Engineer: The target is sulfur transfer complex subunit TusB from Actinobacillus delphinicola: MLYTFSQSQYDLAEMTKIWQNLTEQDVVLFWQNGVNFLVKNLTHFRPNLCQVCVLKNDVEARGFMPYFLKDKAIRIVTMDECVTLTEHYHPQLAF

The starting minibinder is: MILIVILIDIGEYYFLILIDENGKQIALYPRKKKDVSPEFVKEILKNYSDKEIEVIPKKNEFIVKIKN

Structure prediction before any mutation:
């Protein structure tokens, strides 16, 4: 399944429940304002069984590249890679 | 239930935003503009409903109706 996060704020307890149920067959993608949430919570929400991705366009537009260049566990993806993710991981569940 | 798919123009791509009856964003799909069609929209909507649907193209959106 593809989990996408586009808001800057989420309930941490709900996010923790989502994170605990992720499997190696899932992918997590933060885009739009969702990159703001992940930047604020990088130490809390770590990749484990599945990839955690951020859209490069949104990271660059917000000046967050330094945070994600330091954190090699988070995958910085292009728009074309996002297209591929949405083709291979389904259904999408957007938050 | 998905009622509308909104197209946001971001240059080479559209973002297709699937919106439910409550106005909530259910999914976002980036696609190259040349790959966006009513048929493509029908295919992605199969992931969200088993019901037979009709997809009606408009200027900047697709309207989704359930066939009875």
């Amino acid at each position: 399944m593809l989990y996408t996060f586009s808001q800057s704020q989420y309930d941490l307890a709900e996010m923790t429940k989502i994170w605990q149920n992720l499997t190696e067959q899932d992918v997590v993608l933060f885009w739009q304002n969702g990159v703001n949430f992940l930047v604020k919570n990088l130490t809390h929400f770590r990749p484990n069984l599945c990839q955690v991705c951020v859209l490069k366009n949104d990271v660059e537009a917000r000046g967050f590249m330094p945070y994600f260049l330091k954190d090699k566990a988070i995958r910085i993806v292009t728009m074309d890679e996002c297209v591929t993710l949405t083709e291979h991981y389904h259904p999408q569940l957007a938050f | 239930m998905i009622l509308i798919v909104i197209l946001i123009d971001i240059g080479e791509y559209y973002f297709l935003i699937l919106i439910d009856e409550n106005g909530k964003q259910i999914a976002l799909y980036p696609r190259k503009k040349k790959d966006v069609s009513p048929e493509f929209v029908k295919e992605i909507l199969k992931n969200y409903s088993d019901k037979e649907i009709e997809v009606i193209p408009k200027k900047n959106e697709f309207i989704v109706k359930i066939k009875n």

Analyst: All structures and binding changes here are computed predictions, not laboratory measurements.

Engineer: What's the predicted effect on binding of changing the binder's Tyr13 to Asn?

Analyst: Negative. In the binder's second strand, Tyr13 rests against the target's Met79 and Val83 and hydrogen-bonds to Asp80. Asn only grazes Met79, probably being too short to cover that helix. A new salt bridge from binder Lys32 to target Asp80 doesn't compensate, so the starting design remains the template.

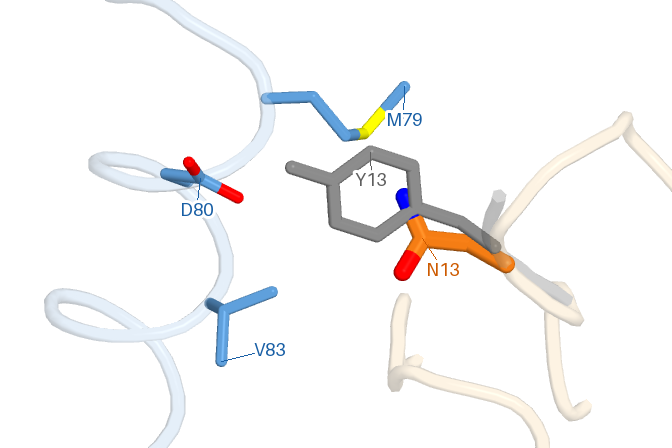
Tyr13 to Asn near target Met79, Asp80 and Val83, with the old side chain gray, the new one orange and target residues blue. Dashes in these pictures mark polar contacts in a single prediction; some don't hold up in repeat predictions, and the text doesn't count them.

Engineer: Which way is Leu28 to Ile expected to shift affinity?

Analyst: Upward. Both residues, in the binder's third strand, lie against target Trp31 and make a backbone hydrogen bond to Gln92. Nearby, binder Phe15 gains contact with target Gln32, and binder Pro30 with target Thr86, so the branched side chain may seat the strand better. This becomes the template.

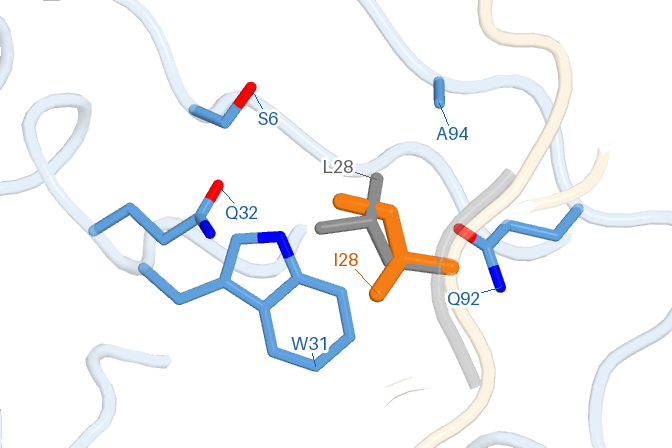
Leu28 to Ile, with target Trp31, Gln32 and Gln92.

Engineer: Does Ala27 to Leu make the modelled binder less effective?

Analyst: Yes, far less. Ala27, also in the third strand, sits against target Gln92. With Leu, no reliable complex emerges, perhaps because the larger side chain holds the strand away from the target. Ala stays.

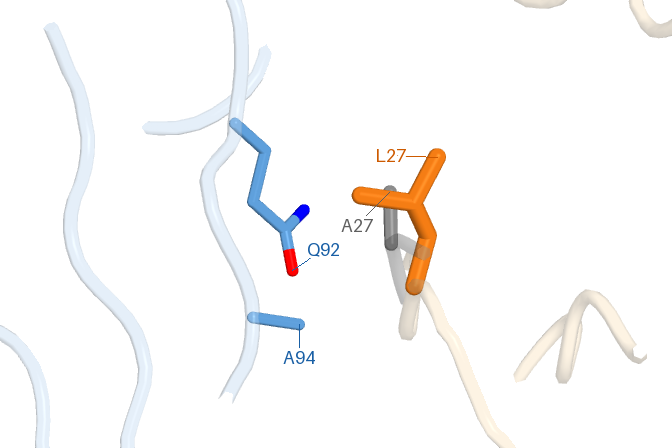
Ala27 to Leu beside target Gln92 and Ala94.

Engineer: What's the predicted effect of Ala27 to Leu together with Arg31 to Leu?

Analyst: Strongly negative, again without a trustworthy binding position. In the template, Arg31 touches target Val83 and hydrogen-bonds to Thr86, a bond Leu's side chain cannot make. But Leu27 alone is already disruptive, so this says little about position 31. Neither is kept.

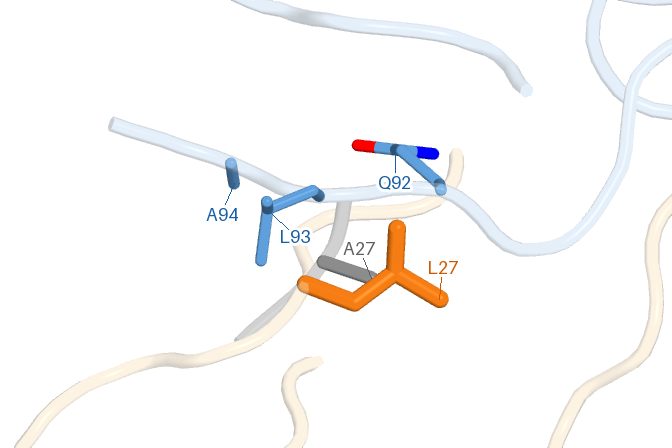
Ala27 to Leu, with the variant laid onto the earlier design's pose, near target Gln92, Leu93 and Ala94.

Engineer: Predict the direction of affinity for Ile28 to His with Asn47 to Arg.

Analyst: Neither direction; it is likely about unchanged. His28 preserves the contacts with target Trp31 and Gln92. In the binder's helix, Arg47 still touches target His90 and adds a hydrogen bond to Thr86's backbone. However, binder Phe15 leaves target Met79, and binder Pro30 leaves target Thr86. Gains and losses may cancel, and the template stands.

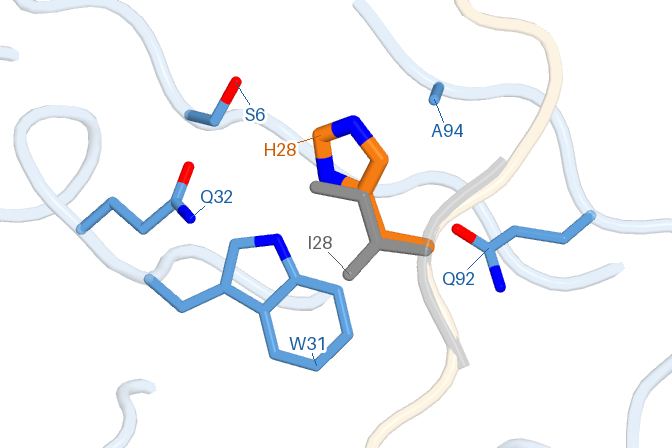
Ile28 to His, with target Trp31, Gln32 and Gln92.

Engineer: Is the binder predicted to be less effective with Tyr13 to Ile and Phe15 to Val?

Analyst: Yes, much less, and its placement becomes uncertain. The two rings cover a largely hydrophobic target surface, Tyr13 over Met79 and Val83, and Phe15 over Trp31, Gln32 and Met79. Shorter, branched side chains plausibly cannot span it, though their individual effects aren't separable. Both are discarded.

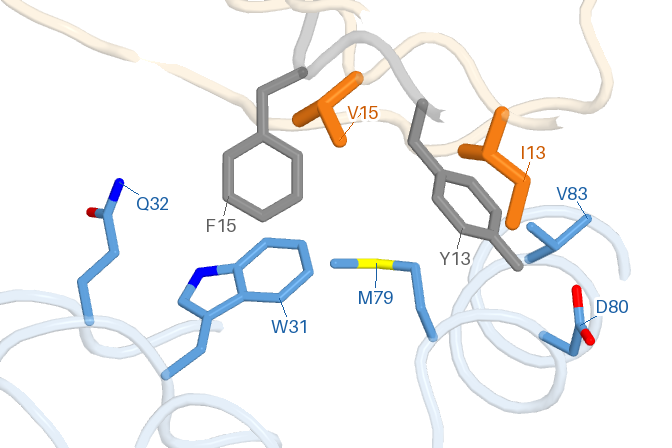
Tyr13 to Ile and Phe15 to Val, facing target Trp31, Met79 and Val83.

Engineer: What's the computed effect of Phe15 to Met with Ile28 to Gln?

Analyst: Positive. Met15 gives up target Gln32 and Met79 but stays against Trp31. Gln28 retains its Trp31 contact and backbone bond to Gln92, and adds a hydrogen bond to target Gln32. An amide may suit this spot, where an aromatic ring adjoins a polar side chain, though neither replacement can claim the gain alone. Both enter the template.

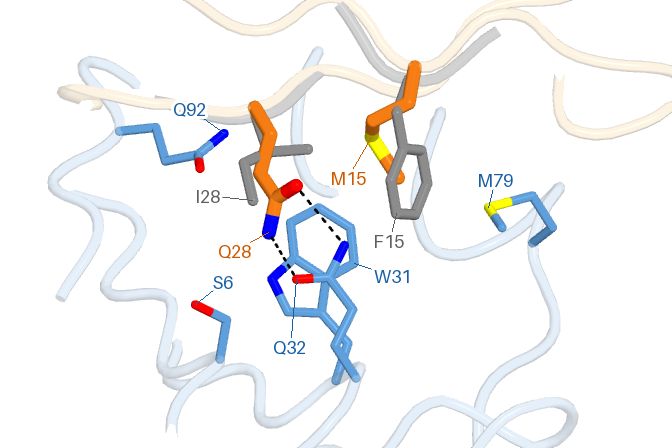
Phe15 to Met and Ile28 to Gln, around target Trp31, Gln32 and Met79.

Engineer: Where is affinity expected to go with Gln25 to Lys and Phe40 to Ile?

Analyst: Upward. In a binder loop, Gln25 only brushes target Ala94, whereas the longer Lys hydrogen-bonds to target Ser6. Binder Tyr29 also gains a bond to target Gln92's backbone. Position 40, in the helix, has no lasting target contact either way. The new bonds may explain the rise, but an indirect contribution from Ile40 is possible. Both are carried forward.

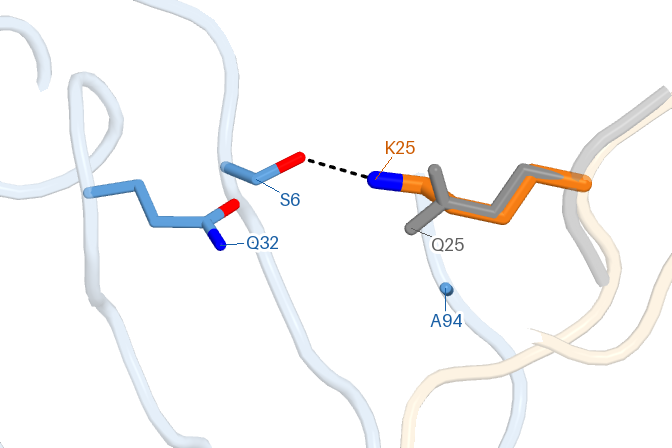
Gln25 to Lys, with target Ser6, Gln32 and Ala94.

Engineer: Does Ala27 to Phe render the binder less effective in the prediction?

Analyst: Yes, by a wide margin. The ring makes only glancing contact with target Gln92 and Ala94, and neighbouring binder Ile26 loses its backbone pairing with Ala94. As with Leu, bulk here seems to prevent the two strands from meeting closely. Ala remains.

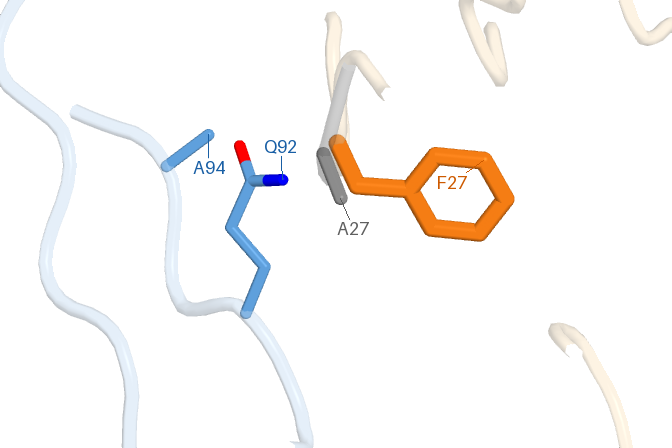
Ala27 to Phe beside target Gln92 and Ala94.

Engineer: What's the modelled effect on binding of Met15 to Lys with Tyr29 to Lys?

Analyst: Strongly negative. Lys15 loses target Trp31 and merely skims Gln32. Lys29 still touches target Thr86, but lacks the tyrosine's packing and hydrogen bond with Gln92. Flexible, charged chains seem poor substitutes for these packing surfaces, though either could be responsible. The template is unchanged.

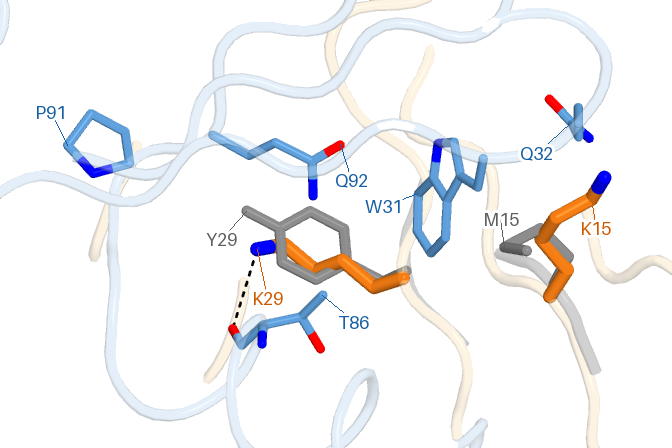
Met15 to Lys and Tyr29 to Lys, with target Trp31, Thr86 and Gln92.

Engineer: Predict how Tyr29 to Asn with Arg31 to Leu shifts affinity.

Analyst: Downward; it likely drops sharply. Asn29 touches target Thr86 and hydrogen-bonds to Gln92, but no longer packs against the latter. Leu31 loses the bond to Thr86 and hardly reaches target Val83. Binder Lys25 also releases target Ser6. Asn's bond apparently cannot offset these combined losses, and neither replacement is retained.

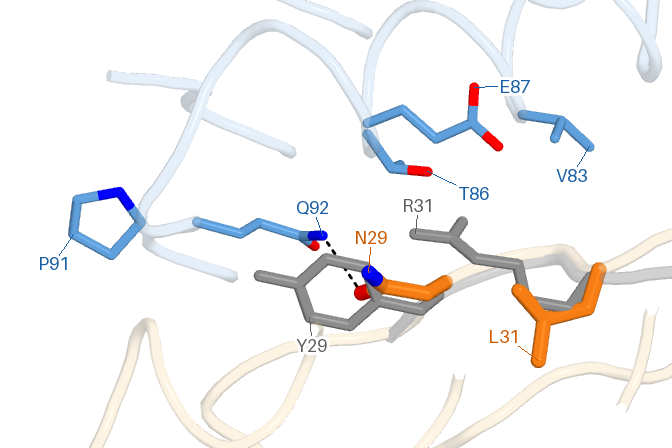
Tyr29 to Asn and Arg31 to Leu, near target Val83, Thr86 and Gln92.

Engineer: Is Met15 to Asp expected to make the binder less effective?

Analyst: Yes, less effective. Met lies against target Trp31, while Asp keeps no stable target contact. The bonds from binder Lys25 to target Ser6 and from binder Gln28 to target Gln32 also disappear. A short carboxylate probably favors water over the tryptophan ring. Met stays.

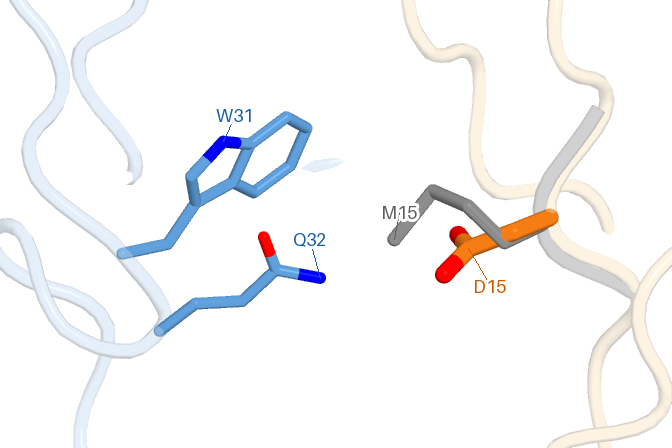
Met15 to Asp near target Trp31 and Gln32.

Engineer: What's the predicted effect of Lys25 to Leu with Pro30 to Ala?

Analyst: Strongly negative. Leu25 trades the bond to target Ser6 for contact with Ala94. Pro30 nestles among target Trp31, Met79, Cys82 and Val83; Ala keeps Cys82 and Val83 and adds a backbone bond to Thr86, but loses Trp31 and Met79. Binder Tyr29 also lets go of target Gln92. An underfilled hydrophobic site may contribute, alongside the lost bonds. The template holds.

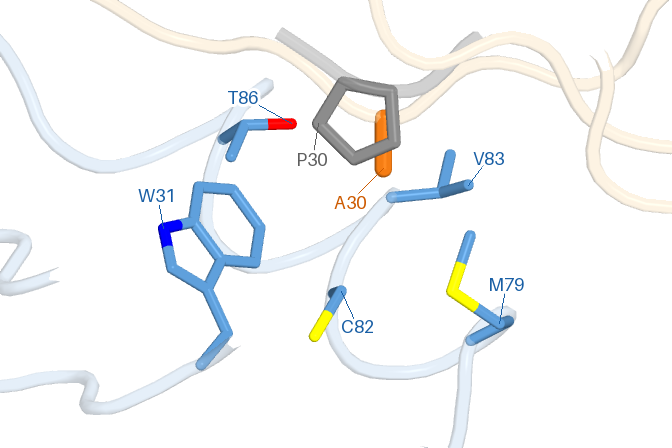
Pro30 to Ala among target Trp31, Met79, Cys82, Val83 and Thr86.

Engineer: In which direction should Tyr13 to Arg with Tyr48 to Asn move predicted affinity?

Analyst: Steeply downward, with no dependable bound arrangement. Arg13 could in principle pair with target Asp80, but lacks the ring that covers Met79 and Val83. Tyr48, in the binder's helix, leans on target Pro91 and Gln92 and bonds to Gln92's backbone, probably beyond Asn's reach. The loss can't be apportioned, and both tyrosines stay.

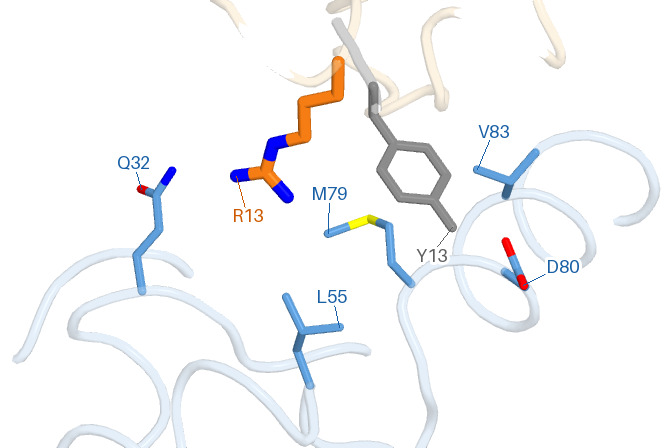
Tyr13 to Arg, with target Met79, Asp80 and Val83.

Engineer: Do Gln28 to Leu and Asn47 to Asp leave the modelled binder less effective?

Analyst: No, about equally effective. Leu28 keeps target Trp31 and the backbone bond to Gln92, but cannot hydrogen-bond to Gln32. Asp47 stays against target His90 and Pro91 and adds a bond to His90, while binder Tyr29 loses its bond to target Gln92. These changes may balance out. The template stays as it is.

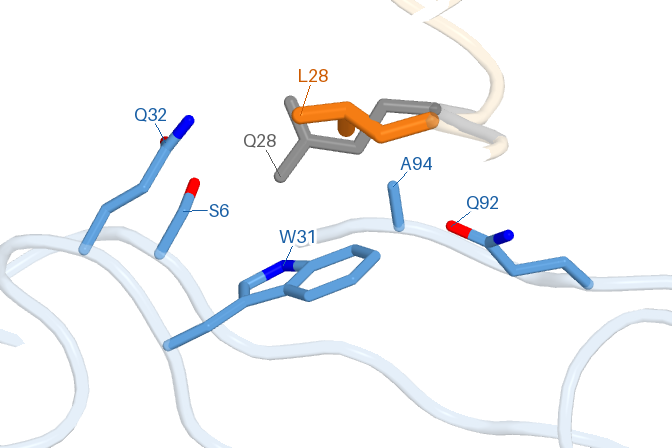
Gln28 to Leu, with target Trp31, Gln32 and Gln92.

Engineer: What's the computed effect on binding of Ala27 to Ser with Arg31 to Tyr?

Analyst: Strongly negative. Ser27 still sits against target Gln92. Tyr31 contacts target Val83 but lacks arginine's bond to Thr86, and binder Tyr29's bond to target Gln92 disappears. Those losses may matter, though the contacts don't fully explain so large a drop. Neither replacement is kept.

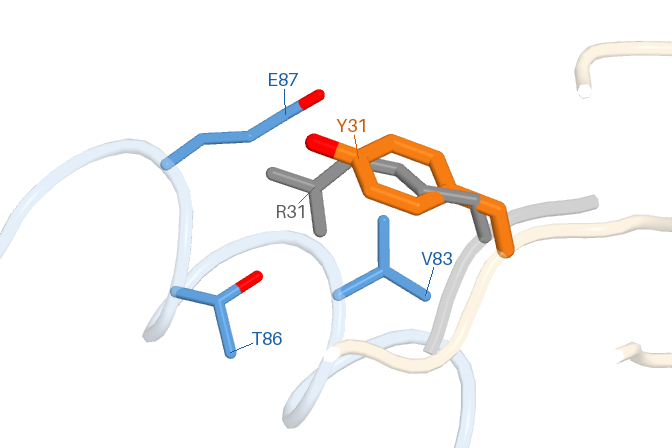
Arg31 to Tyr near target Val83, Thr86 and Glu87.

Engineer: Which design is best overall?

Analyst: The template carrying Phe15 to Met, Gln25 to Lys, Leu28 to Gln and Phe40 to Ile. It has a confidently modelled interface and is predicted to bind far better than the start: MILIVILIDIGEYYMLILIDENGKKIAQYPRKKKDVSPEIVKEILKNYSDKEIEVIPKKNEFIVKIKN

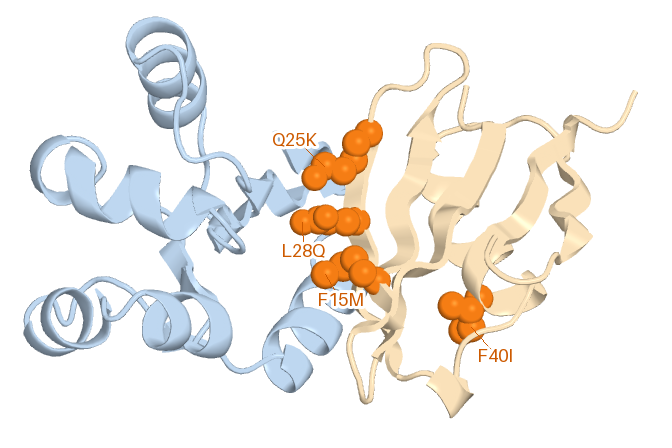
The whole final complex, with the target pale blue, the binder pale orange and side chains that differ from the start as orange spheres.

Engineer: What does this target want from a binder?

Analyst: The predictions favor a strand lying closely along the target's Gln92 to Ala94, held by backbone bonds from binder positions 26 and 28, with a small Ala between them. On the target's hydrophobic patch, they favor binder Tyr13 over Met79 and Val83, a long nonpolar residue such as Met15 against Trp31, and Pro30 filling the space beside Cys82.

Around that patch, the best design pairs packing with hydrogen bonds: binder Tyr29 and Tyr48 to target Gln92, Lys25 to target Ser6, Gln28 to target Gln32, and Arg31 to target Thr86. Evidence for these comes from combined replacements, so their individual worth is uncertain. Binder positions 28 and 47 appear the most tolerant.

The predictions discourage bulk at 27, charge at 15, a short side chain at 13, and combinations that remove the tyrosines, Pro30 or Arg31.